Q: A tryptophan in one of the target's loops lies against two helices of the starting binder. What are these proteins?

A: The target is a DUF7665 domain-containing protein from Bradyrhizobium, possibly just one domain of it, and its partner is a 77-residue minibinder. Every structure and binding outcome here is computed, not measured.

Q: The target sequence is: MTPDHAALRADIDSLTFKLGSKRGKWGLEALEFPIAYFTIAAPKREQGPKRFLLRVDCRSYPALAPTSQLWDGRTDTALSVDQRPMGRTGVLVAFTPWNACLYHPIDRIARDHWPNQFEELTWKPGSTVLTLLEIVHGLINNPDYLVSTAPDAAAALRRTLVA

The starting binder, our first reference, is: GLTGQEKIPRLLFIGFMTKNEKTKDALSEFNLLIIKNKKSLTPEQSEEIAERLEKLLKENEEVTEEQLRKIFDDVVQ

Folding the sequences together gives this model.
């Protein structure tokens, strides 16, 4: 096990991760290092998914920020634009159709869009995958979130993981 | 080198993080308008929208839905 893989495993095995999972906020769906797949709870609604799948590229974790995007587990592809969370605030921007990543300063790829801005929101020493999961959970559970048509089964991978 | 299409979500994020609640509401409606029309906007239209949006945000602490709709209508129409 490489040091970056071991560091990610330790954070996933942490009490903080397990507590969030017990509270129903997130879960580990699969880990094919450097790619981790997490479920993220959505708010209860009459329509729309109960969970989203987040694909996170954790290469060189935690020295490099992860890059992530919402994922369709049925097709093993990026979640289509019409199935992404819809909302009025930063929800639409974070899951924008313009970029193949989480559009937020913490994301490795998106970070370059705000040079020297929003440093308090960036990936920095002490940041963990839990920092990322809290951000994504908060965005999806924002009161201004509108319904998505994504099916719940999109949160489950069809691929068999190699343990 | 960001394209006009990349500049728009960048500016929207800055607005969401720095502006008052009325402006955030207006920017949210504008974001929906841009997404609805994403496929029909030319690169030139996207760049012009980004330039006008940036100027509006820099010059005003509060931005209204009417001002943002005017940017879209003037560039697209």
């Amino acid at each position: 096990m490489t040091p970056d893989h071991a560091a990610l495993r330790a954070d996933i095995d942490s009490l903080t991760f397990k507590l969030g999972s017990k509270r129903g906020k997130w879960g580990l769906e699969a880990l094919e290092f450097p790619i981790a797949y997490f479920t993220i709870a959505a708010p209860k609604r009459e329509q729309g998914p109960k969970r989203f799948l987040l694909r996170v590229d954790c290469r060189s974790y935690p020295a490099l920020a992860p890059t992530s995007q919402l994922w369709d587990g049925r097709t093993d592809t990026a979640l289509s634009v019409d199935q992404r969370p819809m909302g009025r605030t930063g929800v639409l921007v974070a899951f924008t159709p313009w970029n193949a990543c989480l559009y937020h300063p913490i994301d490795r790829i998106a970070r370059d869009h705000w040079p020297n801005q929003f440093e308090e929101l960036t990936w920095k020493p002490g940041s963990t995958v839990l920092t990322l999961l809290e951000i994504v959970h908060g965005l999806i559970n924002n009161p201004d979130y509108l319904v998505s048509t994504a099916p719940d089964a999109a949160a489950a991978l069809r691929r068999t993981l190699v343990a | 080198g960001l394209t006009g299409q990349e500049k728009i979500p960048r500016l929207l994020f800055i607005g969401f993080m720095t502006k008052n609640e009325k402006t955030k509401d207006a920017l949210s409606e504008f974001n929906l308008l841009i997404i609805k029309n994403k496929k029909s906007l030319t690169p030139e239209q996207s760049e012009e929208i980004a330039e006008r949006l940036e100027k509006l945000l820099k010059e005003n602490e509060e931005v209204t839905e009417e001002q943002l709709r005017k940017i879209f209508d003037d560039v697209v129409q």

How do they meet?

A: Binder helix 1 lies along the target's Val93, Trp98 (that tryptophan), Tyr103, His113, Trp114 and Phe118. Helix 2 meets Arg88, Thr89, Leu92 and Trp98. Throughout, residues numbered above 77 are the target's, and the rest are the binder's.

Q: What do p.Gln5Lys and p.Pro9Leu do to predicted affinity?

A: They raise it, and this variant becomes the reference. In helix 1, Lys5 gives up glutamine's contact with Trp98, while Leu9 keeps proline's contacts with Trp98 and Tyr103 and adds Thr96. Glu6 now hydrogen-bonds to Trp98, and Leu12 reaches Val93. Leucine plausibly suits both the helix and this aromatic patch better, though the mutations are not separated.

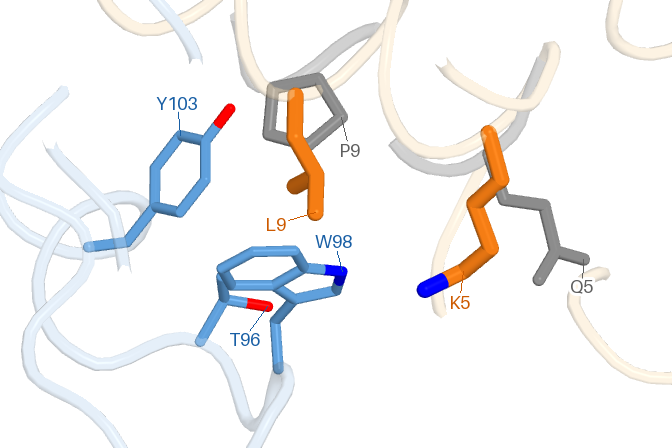
Close-up of p.Pro9Leu and p.Gln5Lys near Thr96, Trp98 and Tyr103, with old side chains gray, new ones orange and target residues blue. In every panel, a dashed line is a polar contact in that particular model; the discussion ignores those that don't recur across predictions.

Q: Is a variant with p.Ile14His, p.Phe16Tyr and p.Asn31Val predicted to bind more tightly than the reference?

A: No, more weakly. Ile14 rests on Trp114 and Phe118, but the more polar histidine keeps only Phe118. Tyr16 retains Thr89 and Gly90, and Val31 in helix 2 firms up a marginal contact with Leu92. Glu6 also loses Trp98, so the cost may be shared.

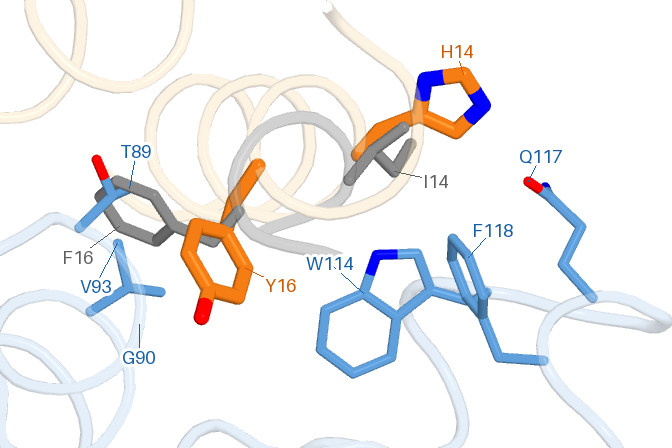
Close-up of p.Phe16Tyr and p.Ile14His with Thr89, Gly90, Trp114 and Phe118.

Q: Rate p.Leu9Trp, p.Arg10Tyr and p.Asn31Phe for predicted binding.

A: Harmful, most likely. Trp9 loses leucine's contact with Thr96, Tyr10 keeps arginine's partners, and Phe31 gains Leu92, Val93 and Thr96. Phe13 slips off His104 and Ile14 off Trp114, suggesting that the added bulk disturbs how helix 1 sits.

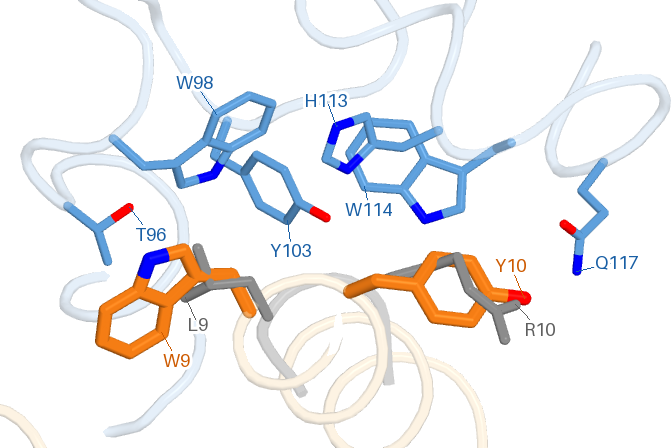
Close-up of p.Arg10Tyr and p.Leu9Trp with Trp98, Tyr103, His113 and Trp114.

Q: True or false: p.Phe16Met, p.Met17Gln and p.Ser28Asp change predicted binding very little.

A: False; it improves, and all three join the reference. In helix 2, Ser28 already touches Arg88 and hydrogen-bonds to the Thr89 backbone. Aspartate adds a salt bridge to Arg88 and further hydrogen bonding to Thr89. Met16 keeps Thr89 but drops Gly90, and Gln17 stays on Phe118. The charge pairing is an attractive explanation, though this step cannot isolate it.

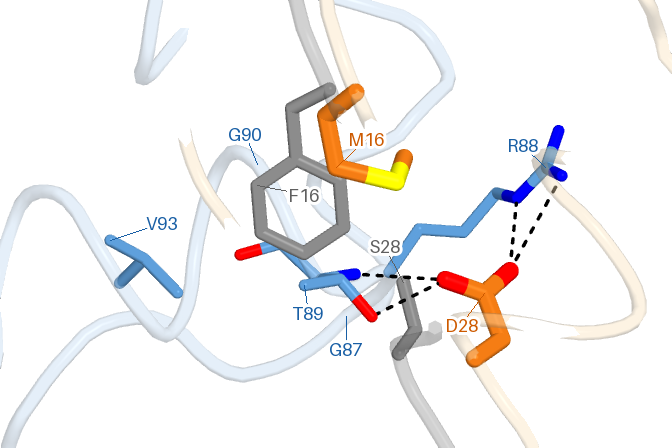
Close-up of p.Ser28Asp and p.Phe16Met with Arg88, Thr89 and Gly90.

Q: How does modelled affinity respond to p.Leu2Lys and p.Arg10Tyr?

A: It falls. Lys2, in a loop, touches His113 as leucine does. Tyr10 retains hydrogen bonds with Tyr103 and Gln117, but loses arginine's bond to the His113 backbone and its backbone bond with Trp114. A rigid ring may serve these polar partners less well than flexible arginine.

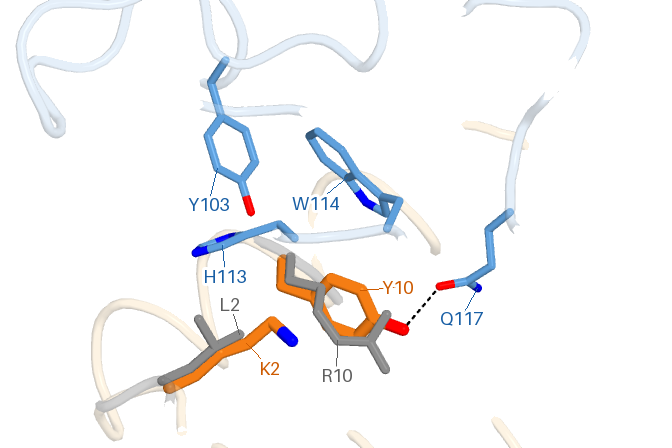
Close-up of p.Arg10Tyr and p.Leu2Lys with Tyr103, His113, Trp114 and Gln117.

Q: With p.Glu6Asn and p.Leu9Ile, is binding expected to be tighter?

A: No, far weaker. Asn6 keeps His113 but loses glutamate's packing and hydrogen bond with Trp98. Ile9 touches the same residues as leucine, although its branching near the backbone is less favorable in a helix. Either change could contribute.

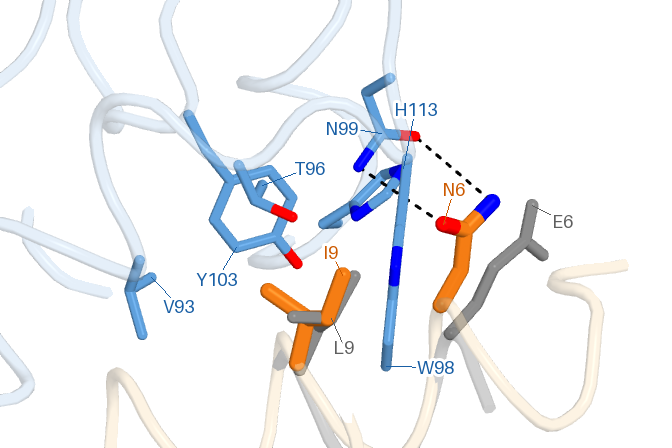
Close-up of p.Leu9Ile and p.Glu6Asn with Thr96, Trp98, Tyr103 and His113.

Q: How would you rate p.Ile14Glu, p.Glu21Tyr and p.Asp28Ala?

A: Very harmful, by prediction. Glu21 and Asp28 in helix 2 both form salt bridges with Arg88, and neither replacement can. Ala28 also loses the hydrogen bonds to Thr89. Glu14 still touches Trp114 and Phe118, but probably pays for placing a charge against their rings.

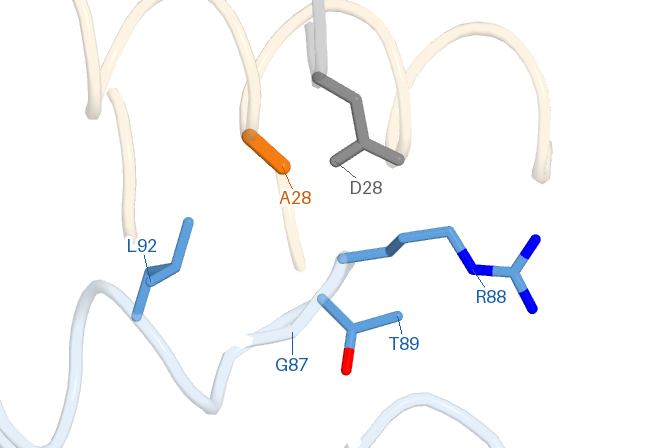
Close-up of p.Asp28Ala with Arg88, Thr89 and Leu92.

Q: True or false: p.Leu9Tyr and p.Phe13Leu leave predicted binding much as it is.

A: False; it deteriorates sharply. In the reference, Leu9 sits against Thr96, Trp98 and Tyr103, and Phe13 against Pro105, Trp114 and Phe118. The variant cannot be placed reliably, so its contacts are unknown. Crowding at position 9 and a missing ring at 13 are both possible causes.

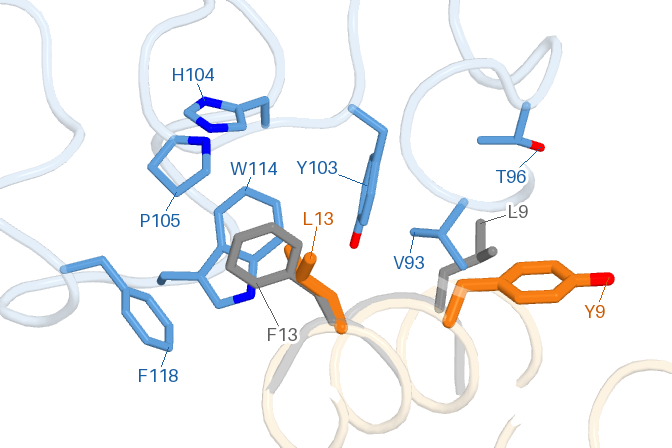
Close-up of p.Phe13Leu and p.Leu9Tyr, laid onto the earlier design's pose, with Tyr103, Pro105, Trp114 and Phe118.

Q: What does p.Phe13Ile alone do to computed affinity?

A: It lowers it greatly, again leaving no trustworthy pose. This step isolates position 13 in helix 1. Isoleucine is hydrophobic too, so the pocket of Pro105, Trp114 and Phe118 seems to need phenylalanine's size or flat aromatic face.

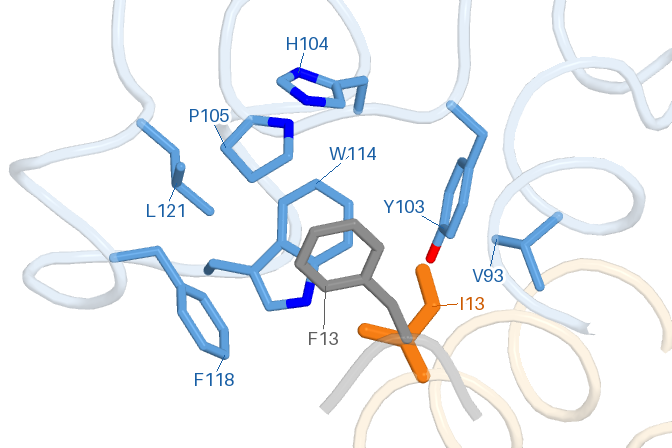
Close-up of p.Phe13Ile with Pro105, Trp114 and Phe118.

Q: Does the p.Glu6Asp variant bind more tightly in the model?

A: No, binding is essentially unchanged, and the reference keeps Glu6. Aspartate preserves the hydrogen bond to Trp98 and the packing against Trp98 and His113. Either length of acid apparently serves.

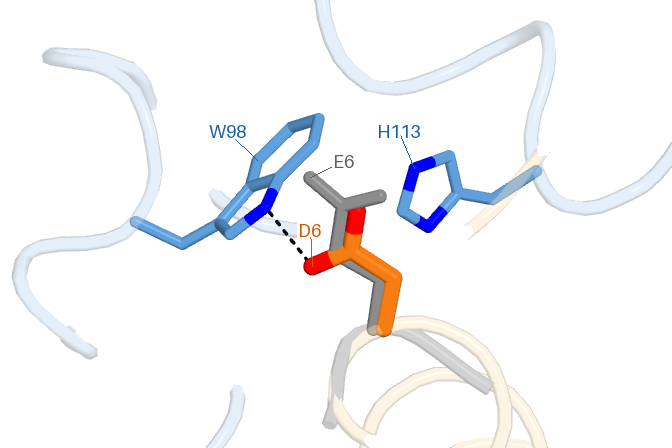
Close-up of p.Glu6Asp with Trp98 and His113.

Q: Rate the predicted effect of p.Leu12Val with p.Ile35Ser.

A: Harmful, most likely. Leu12 in helix 1 rests on Thr89 and Val93, which the shorter valine only grazes. Ser35 in helix 2 loses isoleucine's faint contact with Leu92. Both remove hydrophobic bulk, which probably loosens the fit.

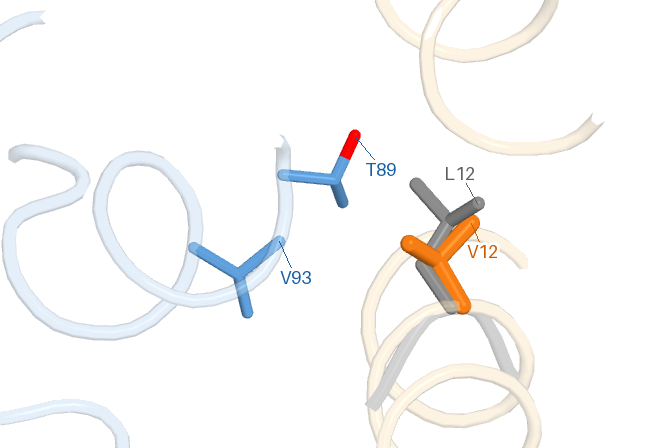
Close-up of p.Leu12Val with Thr89 and Val93.

Q: True or false: p.Glu6Met and p.Glu21Trp make little difference to modelled binding.

A: False; it weakens. Met6 lies against Trp98 and Tyr103, but leaves His113 and lacks the hydrogen bond to Trp98. Trp21 gives up the Arg88 salt bridge and finds no lasting partner. Greasier side chains seem not to repay the lost polar interactions.

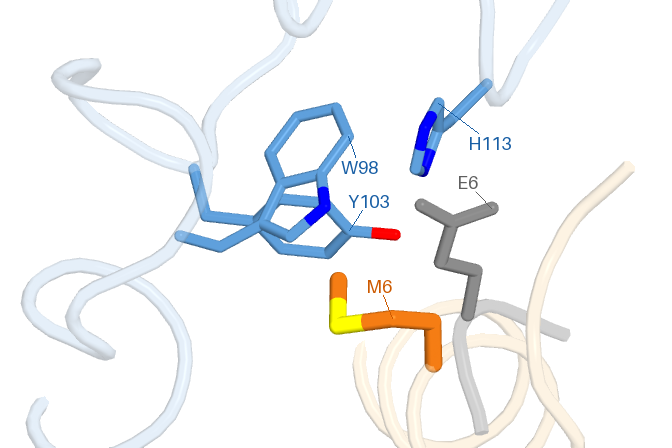
Close-up of p.Glu6Met with Trp98, Tyr103 and His113.

Q: What happens to predicted affinity with p.Glu6Asp and p.Asp28Ile?

A: It drops steeply. Asp6 keeps its contacts and is neutral alone, which points to position 28. Isoleucine still touches Arg88, but makes neither the salt bridge nor the hydrogen bonds to Thr89.

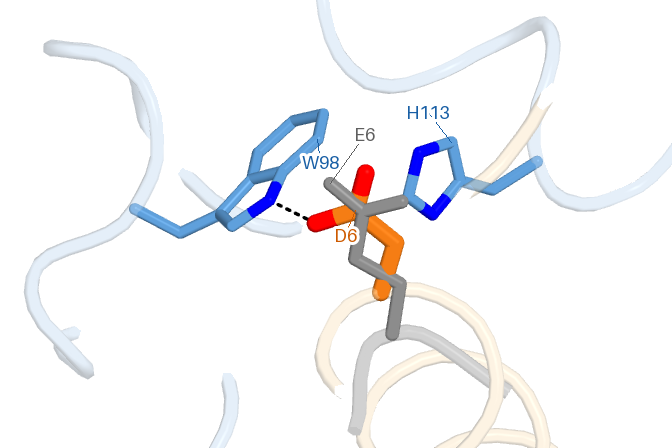
Close-up of p.Glu6Asp with Trp98 and His113.

Q: Is the p.Phe13Val variant expected to bind more tightly than the reference?

A: No, much more weakly, and its position on the target is uncertain. Valine is smaller still than isoleucine, and presumably cannot fill the space between Pro105, Trp114 and Phe118.

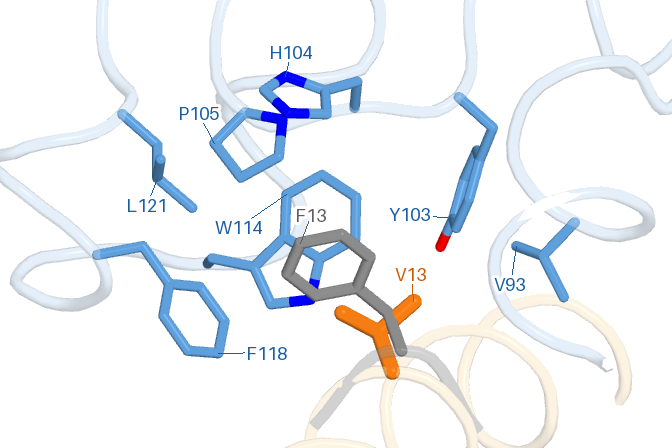
Close-up of p.Phe13Val with Pro105, Trp114 and Phe118.

Q: How does p.Asp28Glu rate?

A: Strongly harmful, the predictions say. Glutamate keeps the Arg88 salt bridge, but only a backbone hydrogen bond with Thr89 remains, and Leu12 and Asn31 both lose Thr89. Charge alone is therefore not enough. Aspartate's shorter reach appears to fit Arg88 and Thr89 at once.

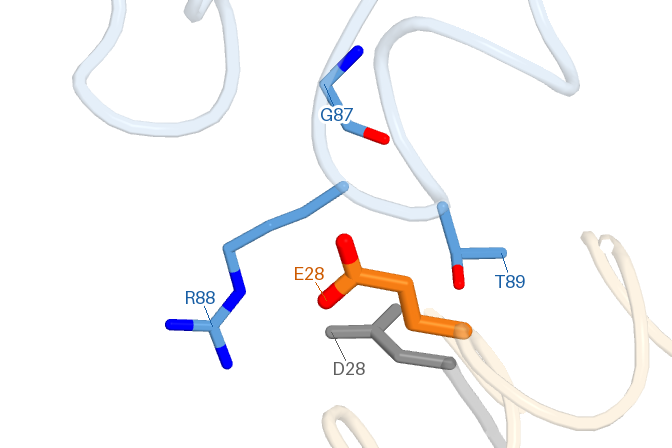
Close-up of p.Asp28Glu with Arg88 and Thr89.

Q: True or false: p.Arg10Tyr, p.Glu21Arg and p.Asp25Asn hardly alter computed binding.

A: False; it deteriorates greatly, and no dependable pose emerges. In the reference, Glu21 and Asp25 in helix 2 both pair with Arg88. Reversing one charge and removing the other plausibly undoes that attraction, while replacing Arg10 puts its hydrogen bonds at risk.

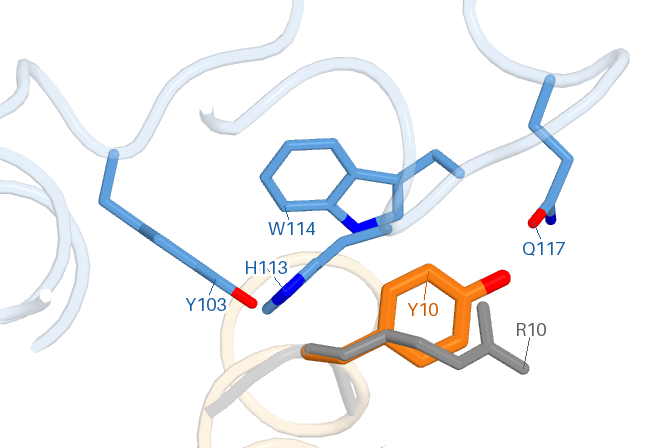
Close-up of p.Arg10Tyr, laid onto the earlier design's pose, with Tyr103, His113, Trp114 and Gln117.

Q: What does p.Leu32Ala do to predicted affinity?

A: It raises it, and the variant becomes the reference. Neither leucine nor alanine at this helix 2 position touches the target steadily. Phe13 gains Val93, but it does so in several weaker variants too, so the contacts do not explain the improvement.

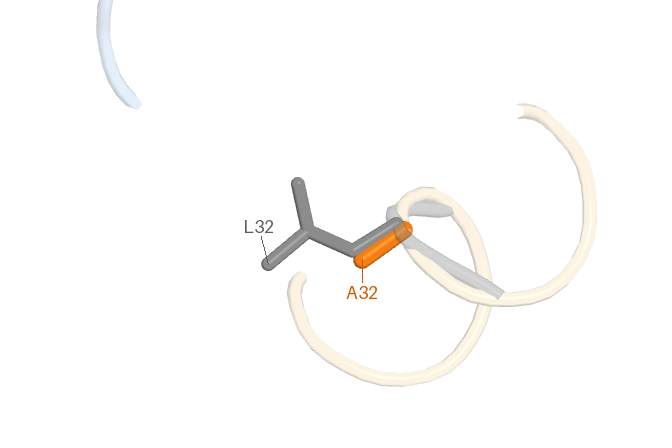
Close-up of p.Leu32Ala, with no target residue near enough to be drawn.

Q: Which design is best overall?

A: This latest reference, carrying p.Gln5Lys, p.Pro9Leu, p.Phe16Met, p.Met17Gln, p.Ser28Asp and p.Leu32Ala. It is predicted to bind far better than the start, with a confidently modelled interface.

Its sequence is: GLTGKEKILRLLFIGMQTKNEKTKDALDEFNALIIKNKKSLTPEQSEEIAERLEKLLKENEEVTEEQLRKIFDDVVQ

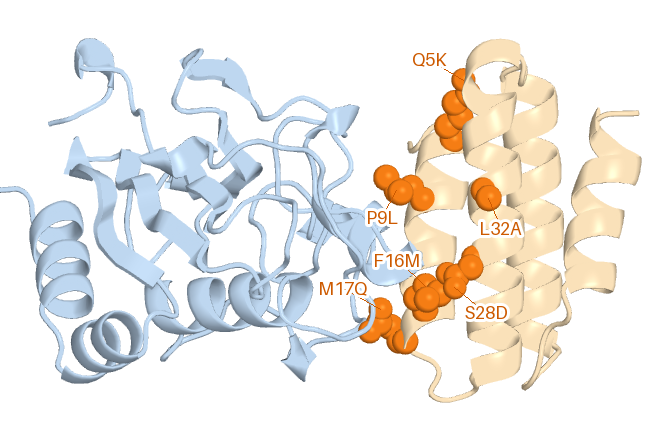
The whole final complex, with the target pale blue, the binder pale orange and side chains that differ from the start as orange spheres.

Q: What does this target want from a binder?

A: The predictions favor a hydrophobic face on helix 1 and an acidic patch on helix 2. The clearest preferences are phenylalanine at 13, against Pro105, Trp114 and Phe118, and aspartate at 28, engaging Arg88 and Thr89. Position 6 takes either acid beside Trp98, and alanine is preferred to leucine at 32 for reasons that remain unclear.

Less certainly, because these mutations come in groups, they favor leucine at 9 and 12, isoleucine at 14, arginine at 10 for hydrogen bonding around His113 and Trp114, and acids at 21 and 25 facing Arg88.

They argue against smaller aliphatic residues at 13, and against lengthening or neutralizing Asp28. Large aromatics at 9 or 10, polar residues at 14, and the loss of an acid at 6, 21 or 25 appear only in variants predicted to bind more weakly.